How can a small protein grip a surface where oily side chains lie among charged ones? This site on the bacterial flavoprotein MioC mixes valine, isoleucine and tyrosine with acidic residues and an arginine, so a binder must cover nonpolar patches without stranding charges away from water.

Target sequence: MLKIIFGTESGNAEMAAEDMAAVLTEAGIEAKAVAMDDYDVNGLTDEEHVILMTSTYGEGELPMTTLPFYESLKTLSPNLSGIKFSAFGLGDSTYETYNQAIKTLMALMTELGARQVGEPGFHDAALPYTVSDMAVCWASRQFIIA

The starting design is a 67-residue minibinder that meets the site with two helices: SELEPQLEVLRGQIIAVAALMHEVTDNDAGTAGGMKRFQELAALLRTIRAAYRARKKALDEEEARNQ

In silico complex, binder last:
């Protein structure tokens, strides 16, 4: 089961994570979207591979549901050397802190020993592509086409 | 059921269109032609996925009736 653990302020990350899970499932890969505020970080050590998805808020800040996940993970400080992760960010390139939130999560996951698989994916609100289309394309590249 | 082979065809189409979208992002994403082609493929993918979901729903309903 591939879990897509998402953080959001406006619901765009939720819609994209659900659509990503749907296309992976349609292609024969069991996947499920899980909100960060519904995910117990103690369970990360039992995962094989997770997708982390978050938007960037304000001046590079973590969104409302991402911040508690990040703080809990930082406080617990588990040994994640047995898991892999992939990352997808939502941002706006007209800001200096474009996609800083997902980069902050990537740094913490790596610090805790998790191995990043593949290049991170990014959506840019300054471009005329939807979040879902970019997430689906990236996930297809990462997991379906390989 | 006739629906199962149709679902397998649609799954193959989902994979094929996703591969084409990936090729556009690798080769042409920064051009106007690449942007247009990506958007066309994304629209096609949404259509195929809607057809998949409709047939999957019909198959599940058919199997429930035959239980």
């Amino acid at each position: 089961m591939l879990k897509i653990i998402f953080g959001t302020e406006s619901g765009n990350a939720e819609m994209a994570a659900e659509d990503m899970a749907a296309v992976l499932t349609e292609a024969g890969i069991e996947a499920k979207a899980v909100a960060m505020d519904d995910y117990d970080v103690n369970g990360l050590t039992d995962e094989e591979h997770v997708i982390l998805m978050t938007s960037t808020y304000g001046e590079g800040e973590l969104p409302m549901t991402t911040l508690p996940f990040y703080e809990s993970l930082k406080t617990l400080s588990p040994n994640l050397s047995g898991i892999k992760f992939s990352a997808f960010g939502l941002g706006d390139s007209t800001y200096e802190t474009y996609n800083q939130a997902i980069k902050t999560l990537m740094a913490l996951m790596t610090e805790l020993g998790a191995r990043q698989v593949g290049e991170p994916g990014f959506h840019d609100a300054a471009l005329p592509y939807t979040v879902s289309d970019m997430a689906v394309c990236w996930a297809s590249r990462q997991f379906i086409i390989a | 059921s006739e629906l199962e082979p149709q679902l397998e065809v649609l799954r193959g189409q989902i994979i094929a269109v996703a591969a084409l979208m990936h090729e556009v992002t690798d080769n042409d994403a920064g051009t106007a032609g690449g942007m247009k082609r990506f958007q066309e493929l994304a629209a096609l993918l949404r259509t195929i996925r809607a057809a998949y979901r409709a047939r999957k729903k019909a198959l599940d309903e058919e199997e429930a009736r035959n239980q």

Structures and outcomes alike are computed rather than measured, so read every effect on binding as a prediction. Each mutant is made from, and compared with, the working design, meaning the best so far. Residues belong to the binder unless assigned to the target.

## Mutant 1

Q: Is binding enhanced by Met35 to Val together with Ala50 to Arg?

A: No, predicted binding is essentially unaltered. Both sit in helix 2. Valine rests against the target's Pro128 and Tyr129 as methionine does, while position 50 has no lasting contact either way. Elsewhere, Asp26 loses its salt bridge to target Arg141, and His22 leaves target Ile145. Neither substitution is kept.

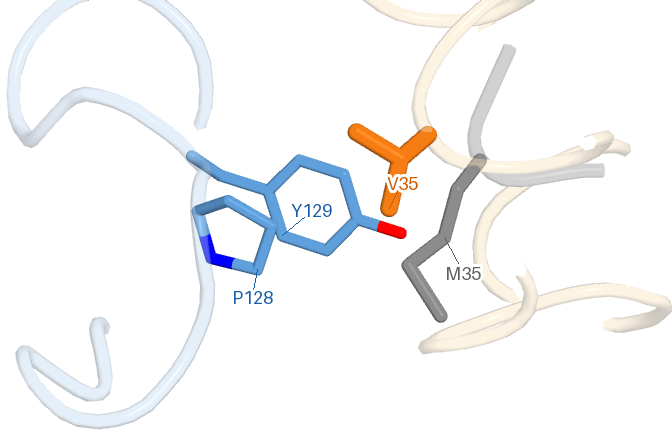
Met35 to Val beside target Pro128 and Tyr129, with the old side chain gray, the new one orange and target residues blue. Throughout, dashed lines are the polar contacts of just the one model drawn; the text counts only contacts that most of the models share.

## Mutant 2

Q: Should I expect Arg49 to Tyr to leave binding intact, or change it?

A: Expect a change for the worse. Arg49, in helix 2, lies against the target's Val23 and Glu26 and pairs with the glutamate's charge. The mutant cannot be placed reliably, plausibly because a neutral ring cannot replace that salt bridge. Arginine stays.

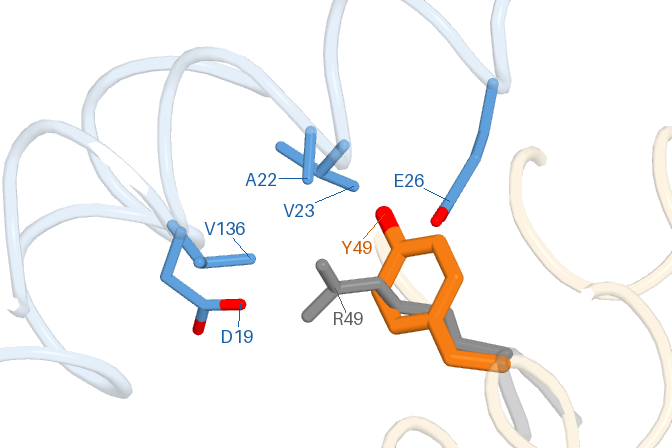
Arg49 to Tyr, laid onto the earlier design's pose, near target Asp19, Val23 and Glu26.

## Mutant 3

Q: Does Leu45 to Pro make the association less stable?

A: Yes, the modelled association becomes less stable. Leu45 only grazes target Val136, yet the mutant has no dependable binding position. Proline lacks the backbone hydrogen that a helix needs, so it probably disturbs helix 2. Leucine stays.

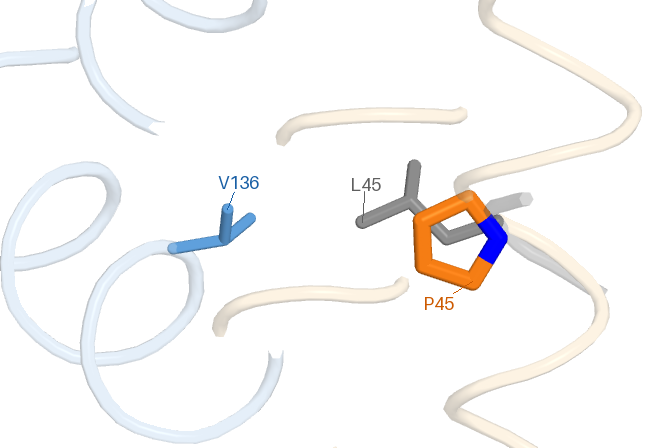
Leu45 to Pro beside target Val136.

## Mutant 4

Q: How do Ala42 to Tyr and Arg49 to Leu together affect complex formation?

A: Complex formation is predicted to be disfavoured. Ala42, in helix 2, sits against target Asp133, where tyrosine may be too bulky, and leucine cannot reproduce Arg49's salt bridge to target Glu26. The mutant's placement is uncertain, and either substitution could be responsible. Both are dropped.

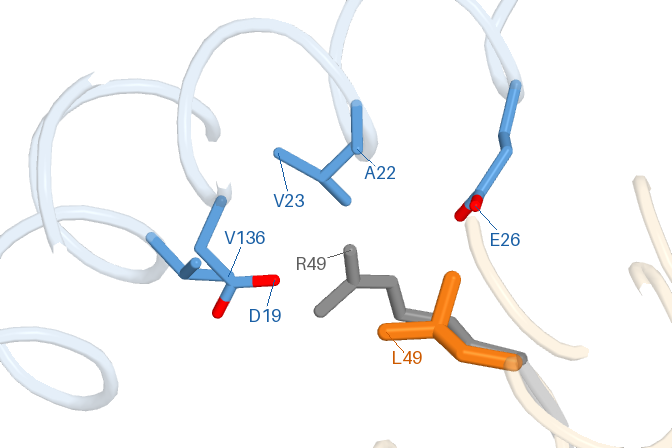
Arg49 to Leu, laid onto the earlier design's pose, near target Asp19, Val23 and Glu26.

## Mutant 5

Q: Does Ile14 to Met reduce how well the binder holds onto the target?

A: No, the predicted hold is unaffected. Ile14, in helix 1, brushes the target's Val23 and Glu26, and methionine brushes only the latter. Arg53 gains packing against that glutamate, while Ala19 and His22 lose target Ile145. Isoleucine stays.

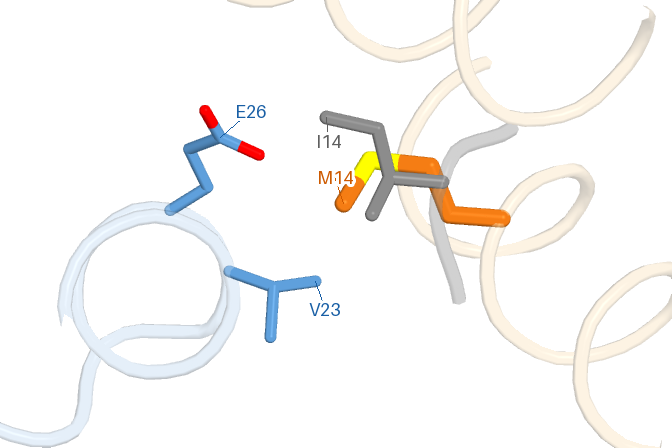
Ile14 to Met beside target Val23 and Glu26.

## Mutant 6

Q: Should Ala19 to Ile go into an affinity-maturation round?

A: It is optional, as computed binding seems unaffected. Either side chain reaches from helix 1 to target Ile145, so the added bulk finds no new partner. Arg49 also loses its packing against target Glu26. The working design keeps alanine.

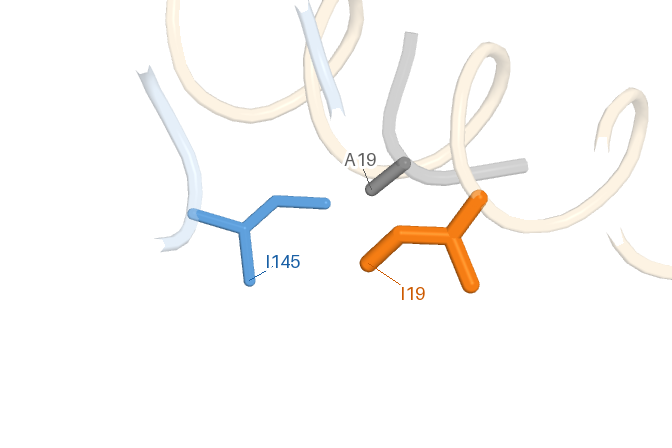
Ala19 to Ile beside target Ile145.

## Mutant 7

Q: Is binding enhanced by Arg11 to His with Gln39 to Phe?

A: No, predicted binding is diminished. Arg11 in helix 1 and Gln39 in helix 2 hydrogen-bond to the target backbone at Glu26 and Pro128, respectively. Histidine has less reach, and phenylalanine's ring cannot make such a bond. No reliable complex emerges, and the two effects cannot be separated. Neither is kept.

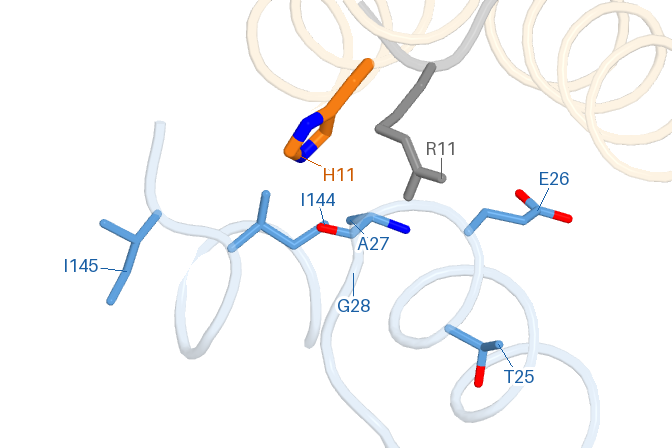
Arg11 to His near target Glu26, Ala27 and Ile144.

## Mutant 8

Q: Should I expect Arg11 to Val to leave binding intact, or change it?

A: Expect it to stay intact. Valine gives up the backbone hydrogen bond and only skims the target's Glu26 and Ala27, while Ala19 loses target Ile145. That bond therefore looks dispensable, suggesting that the previous mutant suffers from Phe39 or from histidine itself. Arginine stays.

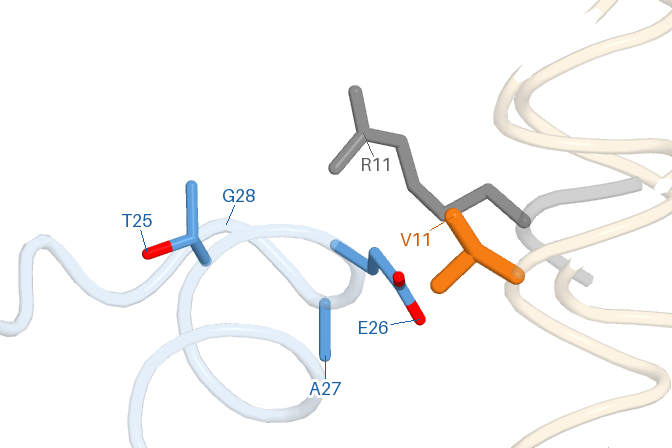
Arg11 to Val beside target Glu26 and Ala27.

## Mutant 9

Q: Does Ala18 to Asn make the association less stable?

A: Yes, it is predicted to become less stable. Ala18, in helix 1, lightly touches the target's Ser140 and Ile145, and the mutant has no well-defined placement. A larger, polar amide may lack room or hydrogen-bond partners here. Alanine stays.

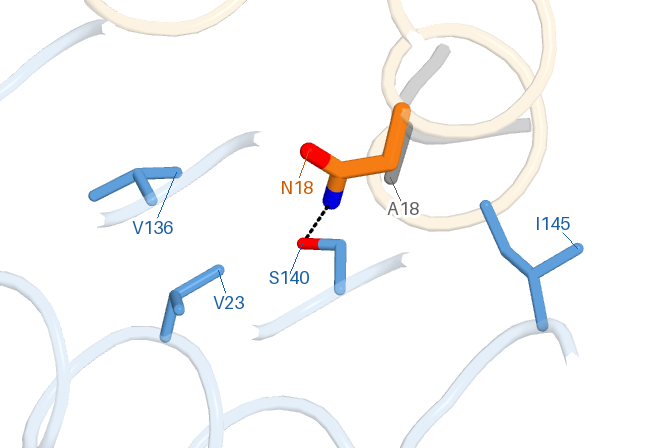
Ala18 to Asn among target Val23, Val136, Ser140 and Ile145.

## Mutant 10

Q: What do His22 to Arg and Arg53 to Glu together do to complex formation?

A: They are predicted to disfavour it. His22 in helix 1 hydrogen-bonds to target Arg141, and Arg53 in helix 2 forms a salt bridge with target Glu26. Each substitution would bring like charges together, so repulsion at either site could explain why no convincing complex appears. Both are dropped.

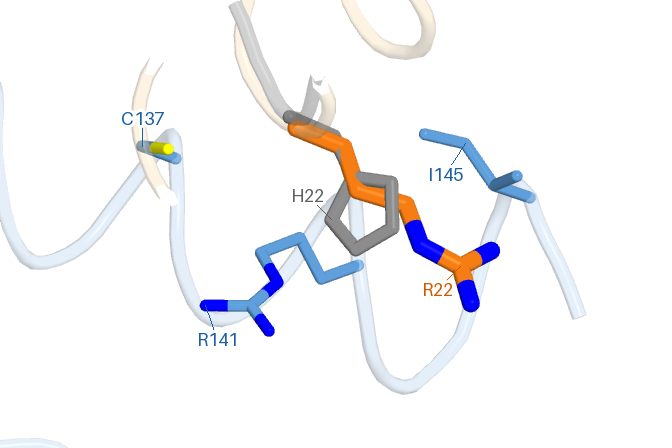
His22 to Arg near target Cys137, Arg141 and Ile145.

## Mutant 11

Q: Does Met21 to Phe loosen the binder's hold on the target?

A: No, the predicted hold becomes far firmer. From helix 1, methionine contacts only target Cys137, whereas the ring also covers target Ser140 and Arg141. Ile15 gains the target's Ala27 and Ala146, and Ala18 gains target Ile144. The broader packing apparently outweighs losing His22's hydrogen bond and the contacts of Ala19 and His22 with target Ile145. This becomes the working design.

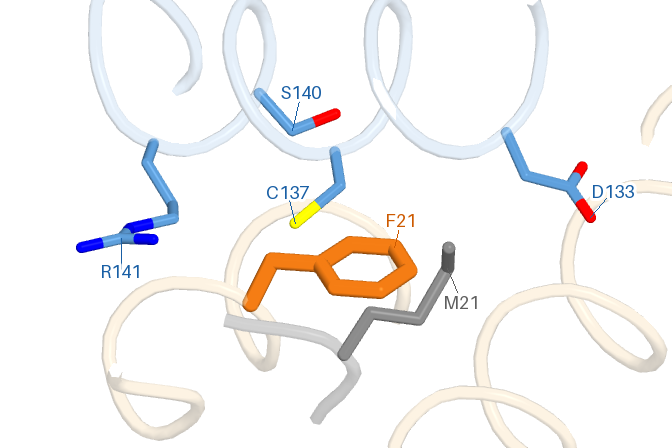
Met21 to Phe among target Asp133, Cys137, Ser140 and Arg141.

## Mutant 12

Q: Should Arg49 to Pro with Tyr52 to Leu go into an affinity-maturation round?

A: No, the pair is predicted to undermine binding severely. Arg49 now forms salt bridges with the target's Asp19 and Glu26, and Tyr52 leans on that glutamate. Proline removes the charge and may bend helix 2, while leucine removes the ring. The mutant's position is unresolved, as is each substitution's share. Neither is kept.

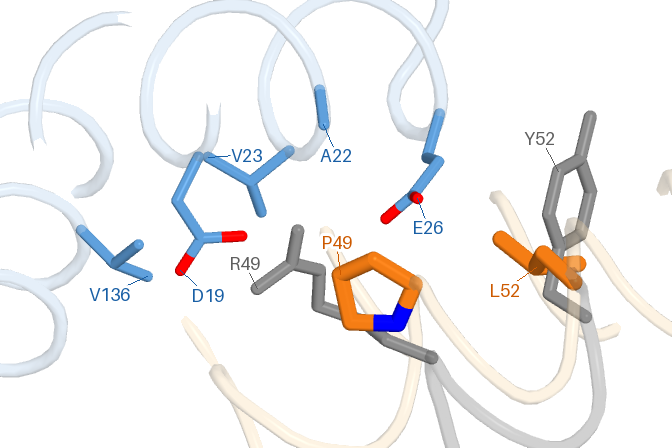
Arg49 to Pro and Tyr52 to Leu, laid onto the earlier design's pose, near target Asp19, Val23 and Glu26.

## Mutant 13

Q: Is binding enhanced by His22 to Val with Thr25 to Gln?

A: Yes, predicted binding is enhanced. In helix 1, His22 rests on target Arg141 and hydrogen-bonds to the backbone of target Ile144. Valine trades that bond for packing across the target's Ser140, Arg141 and Ile145. Thr25 scarcely reaches target Arg141, whereas the longer glutamine meets target Met134 and Cys137.

Phe21 also gains the target's Asp133 and Val136, although Arg11 and Ile15 shed some packing. A closer local fit may explain the gain, but neither substitution is tested alone. Both enter the working design.

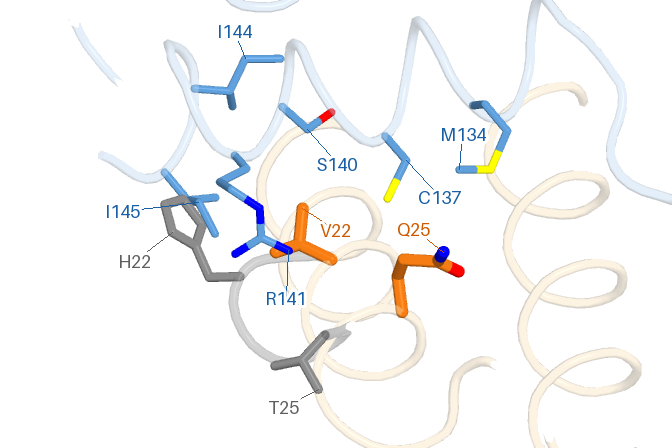
His22 to Val and Thr25 to Gln near target Met134, Cys137, Arg141 and Ile145.

## Mutant 14

Q: Should I expect Phe21 to Met with Met35 to Val to leave binding intact, or change it?

A: Expect a change for the better. Position 21 keeps target Cys137 but loses target Asp133 and Val136, and Gln25 leaves that cysteine. Val35 retains the target's Pro128 and Tyr129. These contacts do not explain the gain. Since phenylalanine helps in mutant 11 and Val35 is part of a neutral pair in mutant 1, the surrounding residues probably matter. Both substitutions are carried forward.

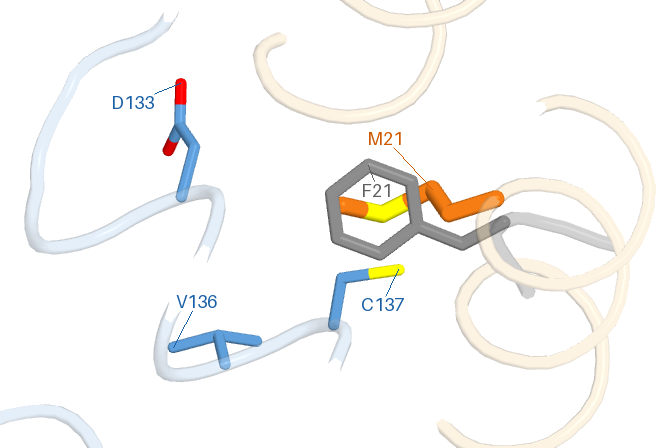
Phe21 to Met beside target Asp133, Val136 and Cys137.

## Mutant 15

Q: Do Arg11 to Lys and Ala18 to Arg make the association less stable?

A: Yes, the modelled association becomes far less stable. Lys11 loses steady contact, while Arg18 presses against the target's Val23 and Ser140. Val22 and Gln25 gain contacts, but Ile15 leaves target Ile144, Met21 leaves target Cys137, and Gln39 loses its hydrogen bond. Given that position 11 tolerates valine, crowding at 18 is a plausible but unproven cause. Both are dropped.

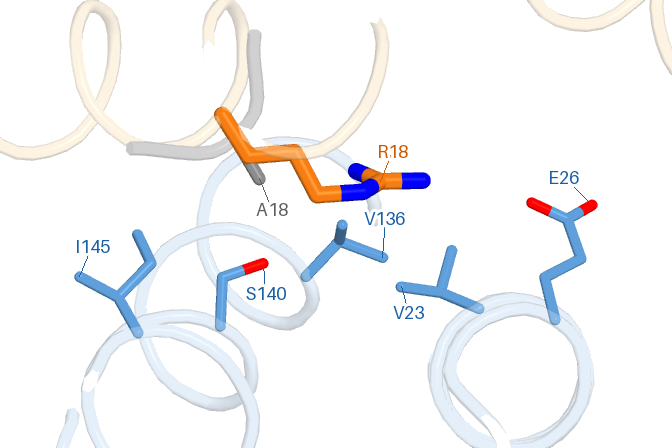
Ala18 to Arg near target Val23, Ser140 and Ile145.

## Mutant 16

Q: How do Asp26 to Tyr and Arg49 to Leu together affect complex formation?

A: It is predicted to be strongly disfavoured. Asp26 in helix 1 pairs with target Arg141, and Arg49 with the target's Asp19 and Glu26. Neither replacement is charged, and losing salt bridges on both helices may be why no trustworthy placement results. Neither is kept.

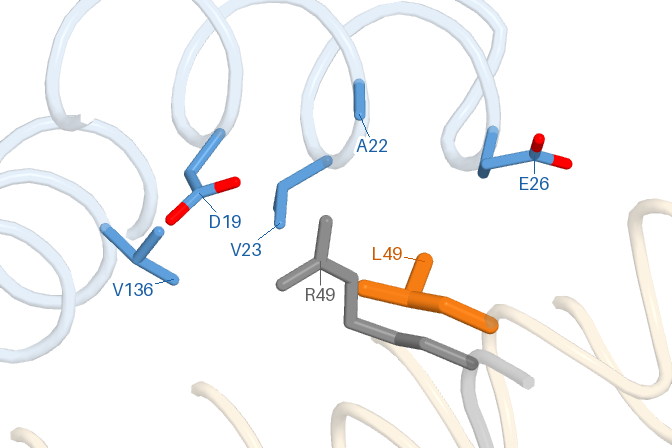
Arg49 to Leu near target Asp19, Val23 and Glu26.

## What the target wants

The best design is mutant 14, which carries His22 to Val, Thr25 to Gln and Met35 to Val, with position 21 back at methionine. Its interface is modelled with confidence, and it is predicted to bind far better than the start.

Final sequence: SELEPQLEVLRGQIIAVAALMVEVQDNDAGTAGGVKRFQELAALLRTIRAAYRARKKALDEEEARNQ

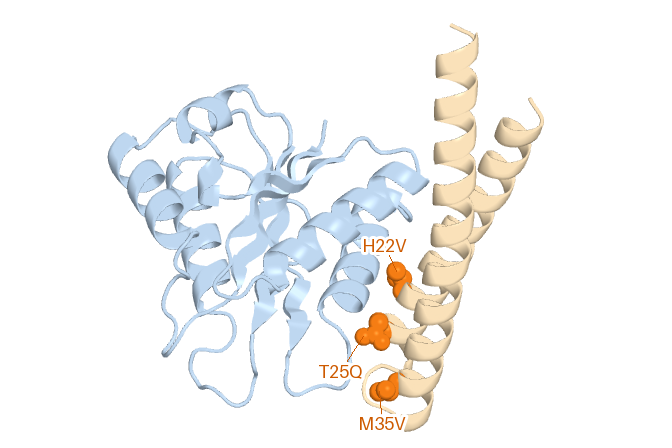
The whole final complex, with the target pale blue, the binder pale orange and side chains that differ from the start as orange spheres.

The predictions favour complementary charges around a snugly packed centre. Arg49 pairs with the target's Asp19 and Glu26, and every mutant replacing it fares worse. Arg53 also pairs with target Glu26, Arg46 with target Asp133, and Asp26 with target Arg141.

For packing, they favour nonpolar side chains: Ile15 and Ala19 against the target's Ile144 and Ile145, Met21 and Phe38 against its Cys137, and Val35 against its Pro128 and Tyr129, beside Gln39's backbone hydrogen bond. Val22 and Gln25 are favoured as a pair, and the choice at 21 seems to depend on context. Ile15, Phe38 and Arg46 are never varied, so their roles rest on modelled contacts alone.

Positions 11, 14 and 19 tolerate some change. The predictions favour keeping position 18, and perhaps 42, small, and they argue against proline in helix 2 or charges that match the target's facing residues.